Fitting a minibinder to a DUF6935 domain

The surface our binder covers runs from a helix, across neighboring strands, and out onto loops, mixing aromatic rings with charged side chains. It belongs to a DUF6935 domain-containing protein from an Erysipelotrichia bacterium. Every structure and outcome here is a computer prediction, and no binding has been measured.

Target sequence: MEKTFTYEKIPQNVEELKALSNLHDEYEVASLVVLVLAAYEHNVEEMINMYDYLNGPSEVSRYQRQFIDDRLKGKEYVARSYFNGTSPENNYTPEIPYSITVRDNPYSYDQEGYVTLFITSSGADSDRKVQLRKKGDQYFLWECYLWPDIRIPVKDDPWA

Starting binder sequence: MTEAEARFMKMELEVLLMDIADIIQDLRRRPDGGSPYQRRRRKELRRAISRAARLAAELAAYRQ

Folding the sequences together gives this model.
């Protein structure tokens, strides 16, 4: 199964993020993780606030904050690569409205109370995953695996 | 080390393993051995393996 979500803008703060979803649909929550990562290049502190909101009861520690900086600072295209229509050739620049496709597999629901969903990076050969945890009727980010390096944009490749 | 910290380190290790796999595949496609690009990728590979080994050691100690 797969679901595609479209958004008119990247949320700038937690209030705008809250307006996009009631967190009832796990595919929608997975797509929100992409939006929040994409907010890093615009406002790091608000990105962290929104990421913390998606984590629900889990805290975003100083160690995790440093890890996020290590993965995204100077590599903001990694986050953009999860939007449909992006590629190394267009500097991973999505058209508006932003479009994100989220997929499952036969093992997505094999652990009670958790869901593992997959999102394609246009700069990688394999899908990347997010793991969500159910709390009541809502889903929260349990662990994010959208961090691996990808092919650099063509404009940044000295051999292009 | 807390359970939350260990979970995060397991994720970090998995991410590093994905990076390592991608570098190895890239080096296989480009057998040129001596180029500046190849030397940089080999350096990145060594760094990623070193960090993955440190994380694995920390995780092993946590379960002890």
């Amino acid at each position: 199964m797969e679901k595609t979500f479209t958004y008119e803008k990247i949320p700038q703060n937690v209030e705008e993020l809250k307006a996009l979803s009631n967190l009832h649909d796990e595919y929608e929550v997975a797509s929100l993780v992409v939006l929040v990562l994409a907010a890093y290049e615009h406002n790091v502190e608000e990105m962290i606030n929104m990421y913390d909101y998606l984590n629900g009861p889990s805290e975003v520690s100083r160690y995790q904050r440093q890890f996020i900086d290590d993965r995204l600072k100077g590599k903001e295209y990694v986050a953009r690569s999860y939007f449909n229509g992006t590629s190394p050739e267009n500097n991973y620049t999505p058209e508006i409205p932003y479009s994100i496709t989220v997929r499952d597999n036969p093992y997505s629901y094999d652990q009670e109370g958790y869901v593992t969903l997959f999102i394609t990076s246009s700069g990688a050969d394999s899908d990347r995953k997010v793991q969500l945890r159910k709390k009541g009727d809502q889903y929260f980010l349990w662990e994010c695996y959208l961090w691996p390096d990808i092919r650099i944009p063509v404009k940044d490749d000295p051999w292009a | 080390m807390t359970e939350a910290e260990a979970r995060f380190m397991k994720m970090e290790l998995e991410v590093l393993l994905m990076d390592i796999a991608d570098i190895i595949q890239d080096l296989r496609r480009r057998p040129d051995g001596g180029s500046p690009y190849q030397r940089r990728r080999r350096k990145e590979l060594r760094r990623a393996i070193s960090r993955a080994a440190r994380l694995a050691a920390e995780l092993a100690a946590y379960r002890q």

The binder has 64 residues and two helices. Each trial makes replacements in the parent, the best design so far, and is judged against it. Residues belong to the binder unless marked as the target's.

Q: Trial 1 makes R7W, F8N, M11Y and D19Q in the first helix. R7 pairs with target E143, F8 and M11 lie against target F67, and D19 pairs with target R71. What is the predicted verdict on binding?

A: Strongly unfavorable. The model cannot place this binder with confidence, so we have no new contacts to read. Disturbing ring packing and salt bridges together may be too much.

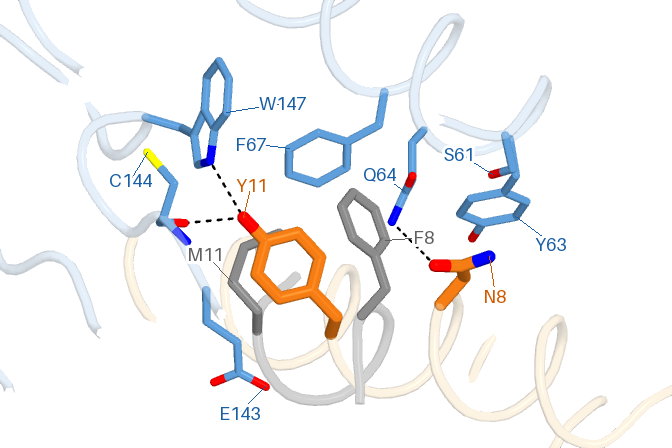
M11Y and F8N near target Y63, F67 and W147, with old side chains in gray, new ones in orange and target residues in blue. Throughout, dashed lines are the polar contacts of just the one model drawn; the description keeps to bonds found in a majority of the models.

Q: Trial 2 makes R7Y, M11F, E14L and R29N. R7, E14 and R29 form salt bridges with target E143, K129 and D125, while M11 sits among target F67, Y145 and W147. Which way would predicted binding move?

A: Sharply downward. F11 keeps methionine's neighbors and Y7 hydrogen-bonds to target E143, but those salt bridges vanish. Their combined loss is a plausible cause.

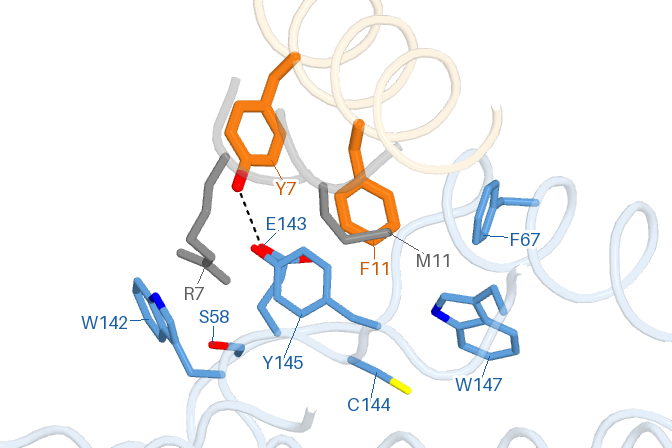
M11F and R7Y with target F67, W142, E143 and Y145.

Q: Trial 3 makes E14F and D19L, where the acids pair with target K129 and R71. Is this a predicted improvement?

A: No, it is a long step backward. F14 rests against target K129 and Y145, and L19 against target D149. Leucine can neither pair with target R71 nor keep aspartate's hydrogen bond to the target D149 backbone, which may explain part of the fall.

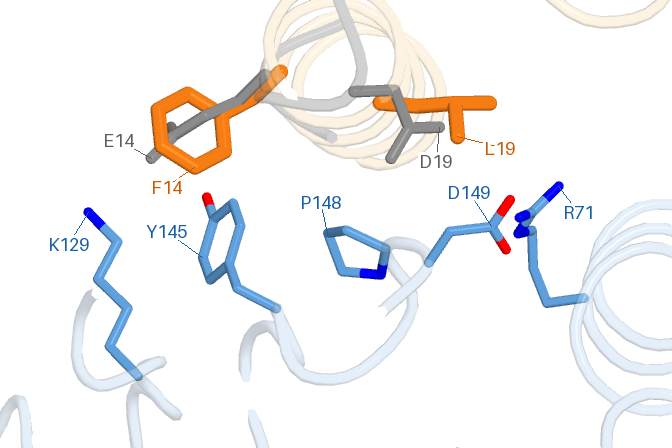
D19L and E14F with target R71, K129, Y145 and D149.

Q: Trial 4 makes E12L, E14A, M18V and R29F. E12 hydrogen-bonds to target Y63, M18 touches target R128 and P148, and E14 and R29 pair with target K129 and D125. Is predicted binding up, down or flat?

A: Far down. Those polar links disappear, the shorter V18 keeps only target P148, and F29 finds no lasting partner. Hydrophobic side chains seem to offer little when they gain no new surface.

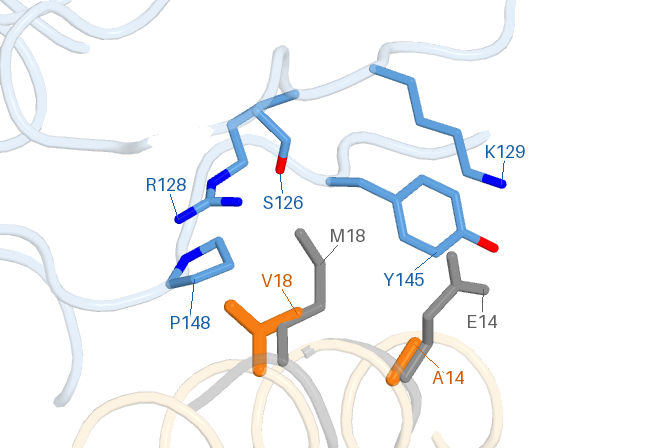
M18V and E14A with target R128, K129, Y145 and P148.

Q: Trial 5 makes M11F, I24T, Q25G and A60E. Only M11, in its aromatic patch, has steady target contacts. Does the model find this harmful or helpful?

A: Harmful, apparently. F11 loses target W147, and G25 just grazes target D125. Threonine and glycine favor helices less than the residues they replace, but we cannot separate that from the change at 11.

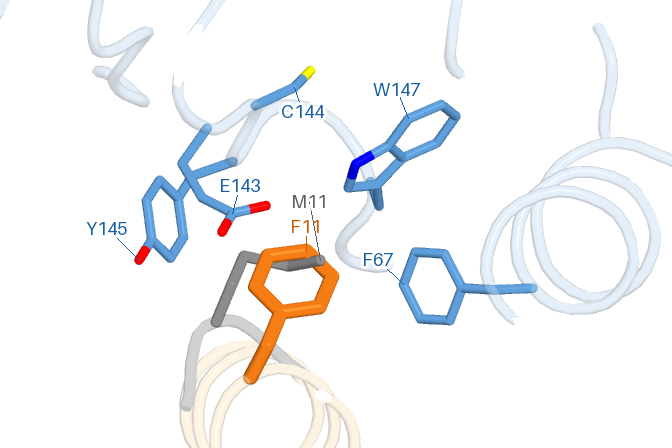
M11F with target F67, E143, Y145 and W147.

Q: Trial 6 makes R7I and V15A. R7 touches target W142 and pairs with target E143, while V15 nestles against target W147 and P148. What is the computed verdict?

A: Much weaker binding. I7 stays against target W142 and E143 without the salt bridge, though K10 picks one up. A15 keeps valine's neighbors but presumably fills the space less well.

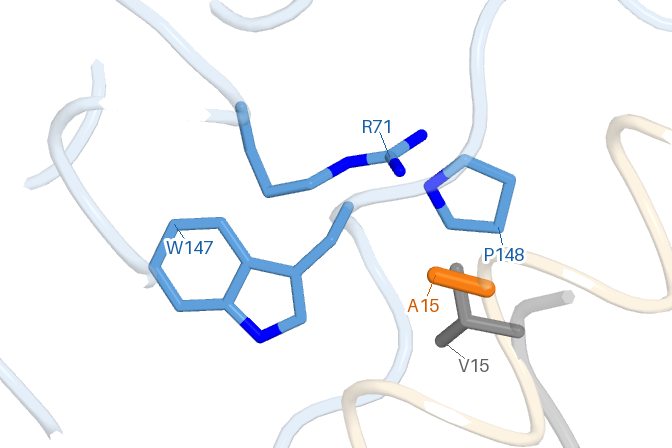
V15A with target R71, W147 and P148.

Q: Suppose, for trial 7, the parent acquires M18Q and R63E. M18 touches target R128 and P148, while R63, near the binder's end, makes no lasting contact. Where would modelled binding go?

A: Upward, most likely, and this becomes the parent. Q18 keeps the same partners and E63 gains none, so the contacts neither explain the gain nor show which replacement earns it.

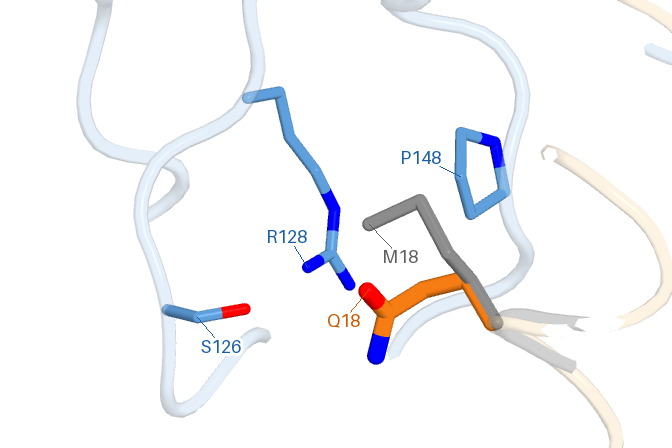
M18Q with target S126, R128 and P148.

Q: Trial 8 makes M11F and E14T. M11 lies in the aromatic patch, and E14 touches target Y145 while pairing with target K129. Is the variant expected to bind better than the parent?

A: No, it is a step backward. F11 adds target C144, and T14 keeps Y145 but loses K129. R7 also lets go of target W142 and E143, so lost contacts may outweigh the new packing.

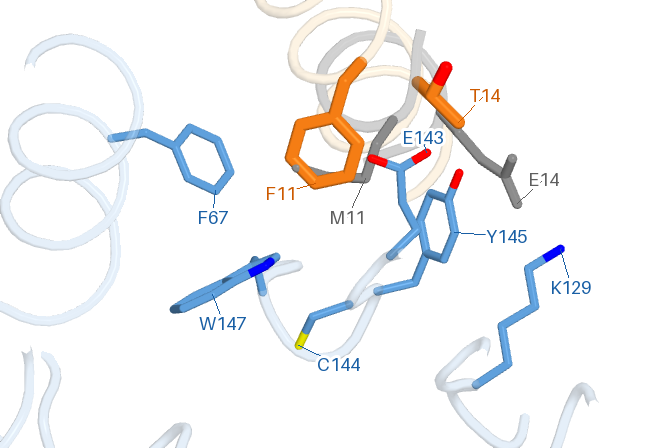
M11F and E14T with target F67, K129, C144 and Y145.

Q: Trial 9 repeats M11F and E14T and adds Q18M and D22Q. Q18 touches target R128 and P148, and D22 pairs with that arginine. Up, down or flat in the prediction?

A: Up, and all four replacements pass into the new parent. F11 and T14 sit as in trial 8, while the restored M18 also reaches target Y145. Q22 touches target A124 and hydrogen-bonds to the side chain and backbone of target D125. A neutral amide, able to donate hydrogen bonds, plausibly suits this acidic loop. Since only 18 and 22 differ from trial 8, that pair shares the credit for the reversal.

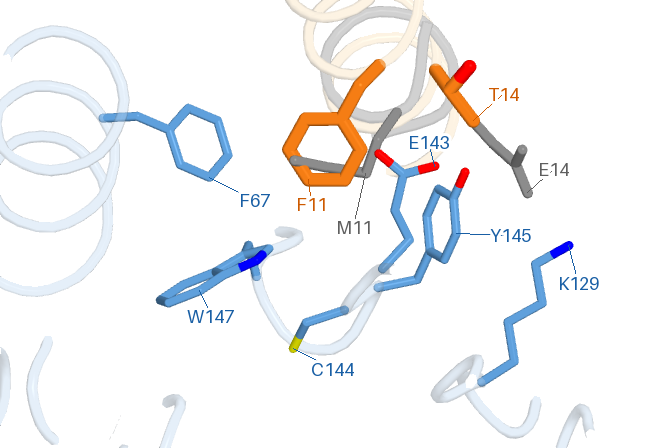
M11F and E14T beside target F67, E143, Y145 and W147.

Q: Trial 10 makes E5Q, R40P, R41H and E44Y. E5 brushes target Y63. On the second helix, R40 touches target I152 and the target D156 backbone, R41 pairs with target D149, and E44 sits near that same acid. Harmful or helpful, by prediction?

A: Harmful, it seems. Q5 changes little, but all three second-helix positions lose contact. Proline may distort the helix, and histidine does not maintain the salt bridge.

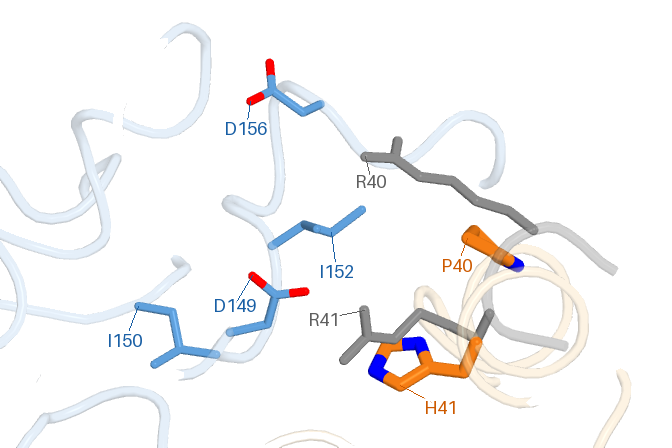
R41H and R40P with target D149, I152 and D156.

Q: Trial 11 makes F11W and Q22N, where F11 occupies the aromatic patch and Q22 holds target D125. What verdict does the model give?

A: Unfavorable: weaker binding. W11 hydrogen-bonds to the target C144 backbone, but F8, E12 and V15 all lose target F67, suggesting that the larger ring crowds the helix away. The shorter N22 leaves target D125 for the backbone of target D149. Either change could be costly.

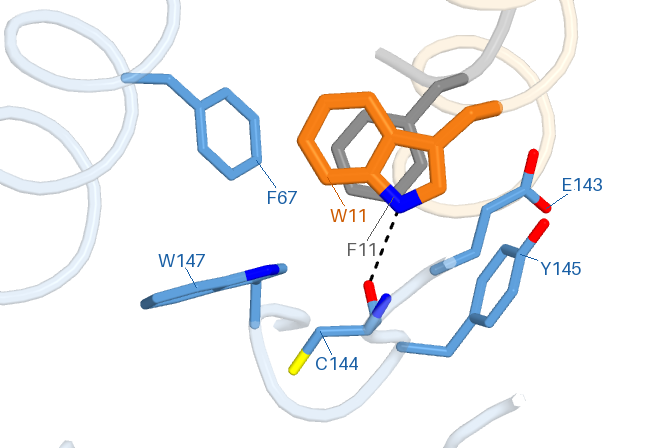
F11W with target F67, C144, Y145 and W147.

Q: Imagine Q25G and E58A as trial 12. Q25 only skims target D125, and E58 has no steady partner. Which direction would predicted binding take?

A: Probably neither; it stays flat, and the parent stands. Both positions remain peripheral. Q22 gives up its side-chain bond to target D125 and gains contact with target I150, so that single bond may be negotiable.

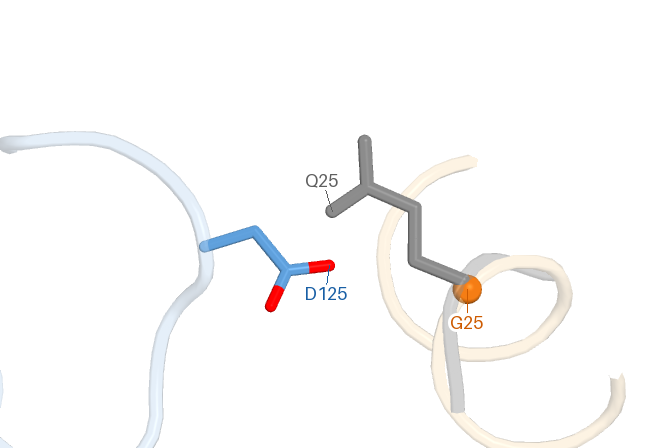
Q25G beside target D125.

Q: Trial 13 makes V15D, Q22D, P36N and R40Q. V15 lies against target F67, W147 and P148, Q22 holds target D125, P36 touches target W159, and R40 touches target I152. Does the prediction improve on the parent?

A: No, it falls far behind, with no reliable placement of the binder. A charge at 15, in a hydrophobic hollow, is a natural suspect, though it is not tested alone.

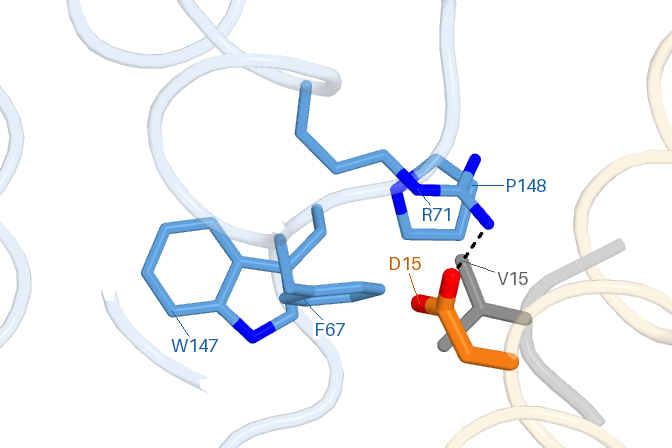
V15D with target F67, R71, W147 and P148.

Q: Trial 14 makes A4E and R40L. A4 has no steady contact, while R40 lies along target I152 and hydrogen-bonds to the target D156 backbone. Is computed binding up, down or flat?

A: Flat, so neither is kept. E4 grazes target S61, and L40 retains I152 without the hydrogen bond. Arginine's hydrocarbon stem may be the useful part here.

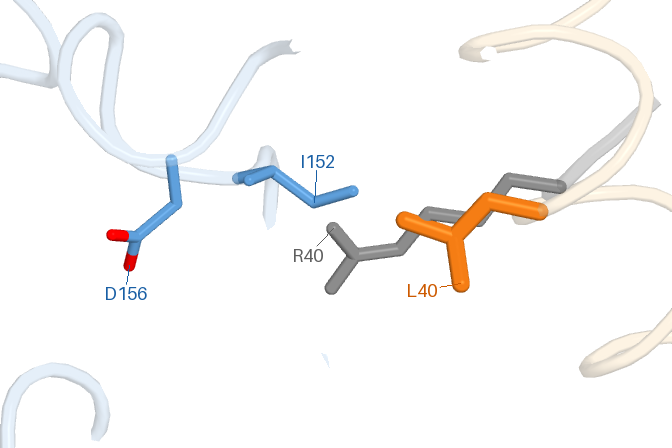
R40L with target I152 and D156.

Q: Trial 15 makes L16I, D19E, D26L and E44K. L16 brushes target R71, D19 pairs with it, and D26 and E44 lie near the target acids D125 and D149. Is the predicted effect harmful or helpful?

A: Harmful, apparently. I16 changes little, L26 removes a repulsion, and K44 gains a salt bridge to target D149. E19 keeps R71 but brings its charge close to D149. That might hurt, yet the contacts give no clear explanation.

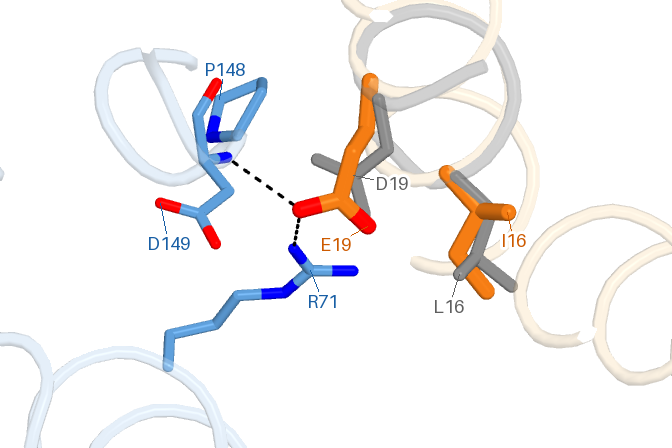
D19E and L16I with target R71, P148 and D149.

Q: Trial 16 makes R42Q and K43R, second-helix positions without steady target contacts. What is the modelled verdict?

A: Indifferent: no real change, and the parent stays. Neither new side chain engages the target, which probably explains the tolerance.

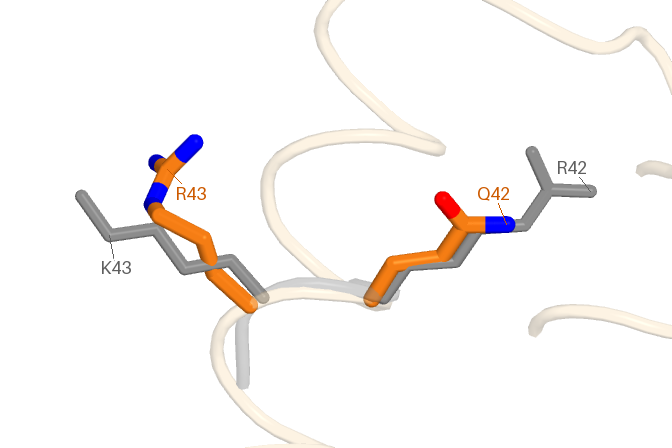
R42Q and K43R, with no target residue close enough to be drawn.

Q: In trial 17 the parent takes R7W, E12W, R29M and R40W. R7 now only brushes target W142 and E143, E12 touches target F67, R29 pairs with target D125, and R40 touches target I152. How would predicted binding move?

A: Steeply downward. The tryptophans all find target surface, but M29 loses its partner, and T14, M18 and Q22 each shed contact. The added bulk may unseat the helix.

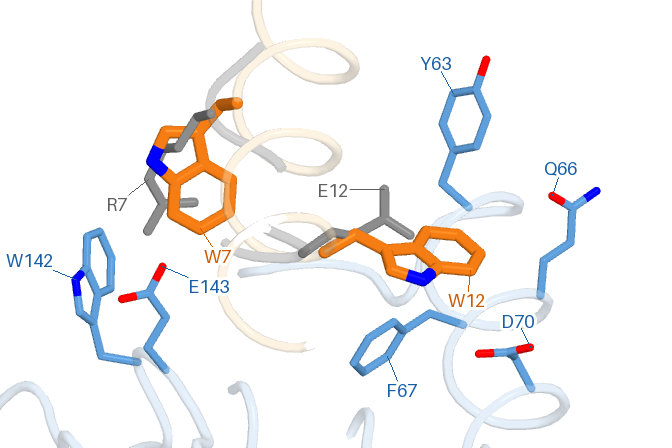
E12W and R7W with target F67, D70, W142 and E143.

Q: Trial 18 makes Q25R and D26K. Q25 skims target D125, and D26 lies near that acid while touching target R151. Is this an improvement in predicted binding?

A: No, it is a large step backward. R25 gains a salt bridge to target D125, but Q22 loses its side-chain bond there and K26 makes only faint contact with R151. Extra positive charge near that target arginine may cost more than the new bridge returns.

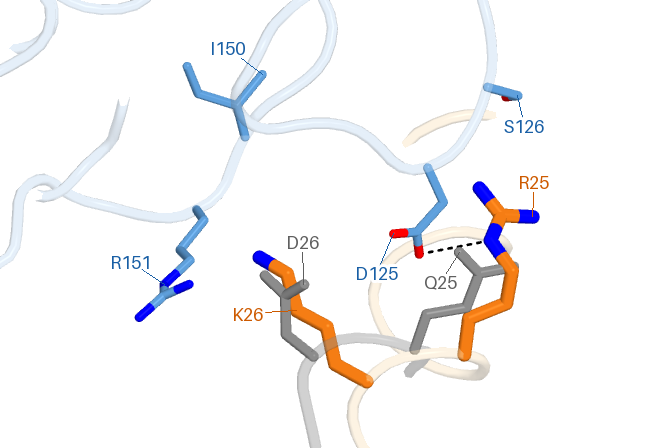
D26K and Q25R with target D125, I150 and R151.

The best design overall comes from trial 9. It differs from the start by M11F, E14T, D22Q and R63E, has a confidently modelled interface, and is predicted to bind better.

Final binder sequence: MTEAEARFMKFELTVLLMDIAQIIQDLRRRPDGGSPYQRRRRKELRRAISRAARLAAELAAYEQ

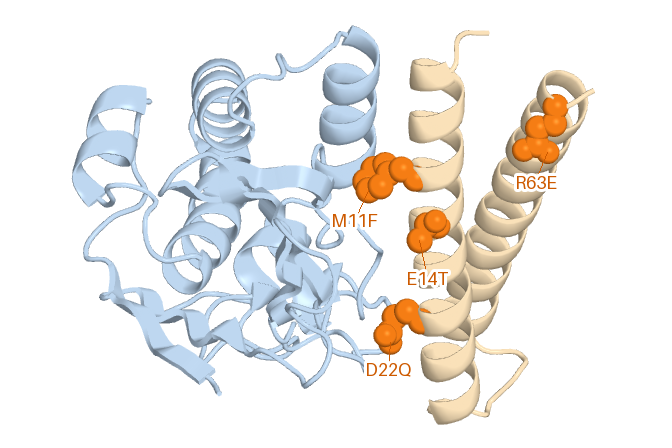
The final complex, with the target in pale blue, the binder in pale orange, and side chains that differ from the start as orange spheres.

So what does this target want? Because replacements come in groups, the lessons are inferences. The predictions favor a snug hydrophobic stripe on the first helix: F8 against target Y63 and F67, F11 and V15 against target F67 and W147, and M18 across target R128, Y145 and P148. Phenylalanine at 11 and threonine at 14 are favored only in company with M18 and Q22.

Beyond that stripe they favor well-placed polar groups: aspartate at 19 for target R71, and glutamine at 22 and arginine at 29 for target D125. On the second helix, P36 meets target W159, R41 pairs with target D149, and position 40 accepts arginine or leucine against target I152. Outlying positions such as 42, 43 and 58 look tolerant.

The predictions disfavor designs that shrink or charge position 15, replace D19 or R29, load the interface with tryptophan, put proline at 40, or add positive charges at both 25 and 26. An extra salt bridge is no guarantee of stronger predicted binding.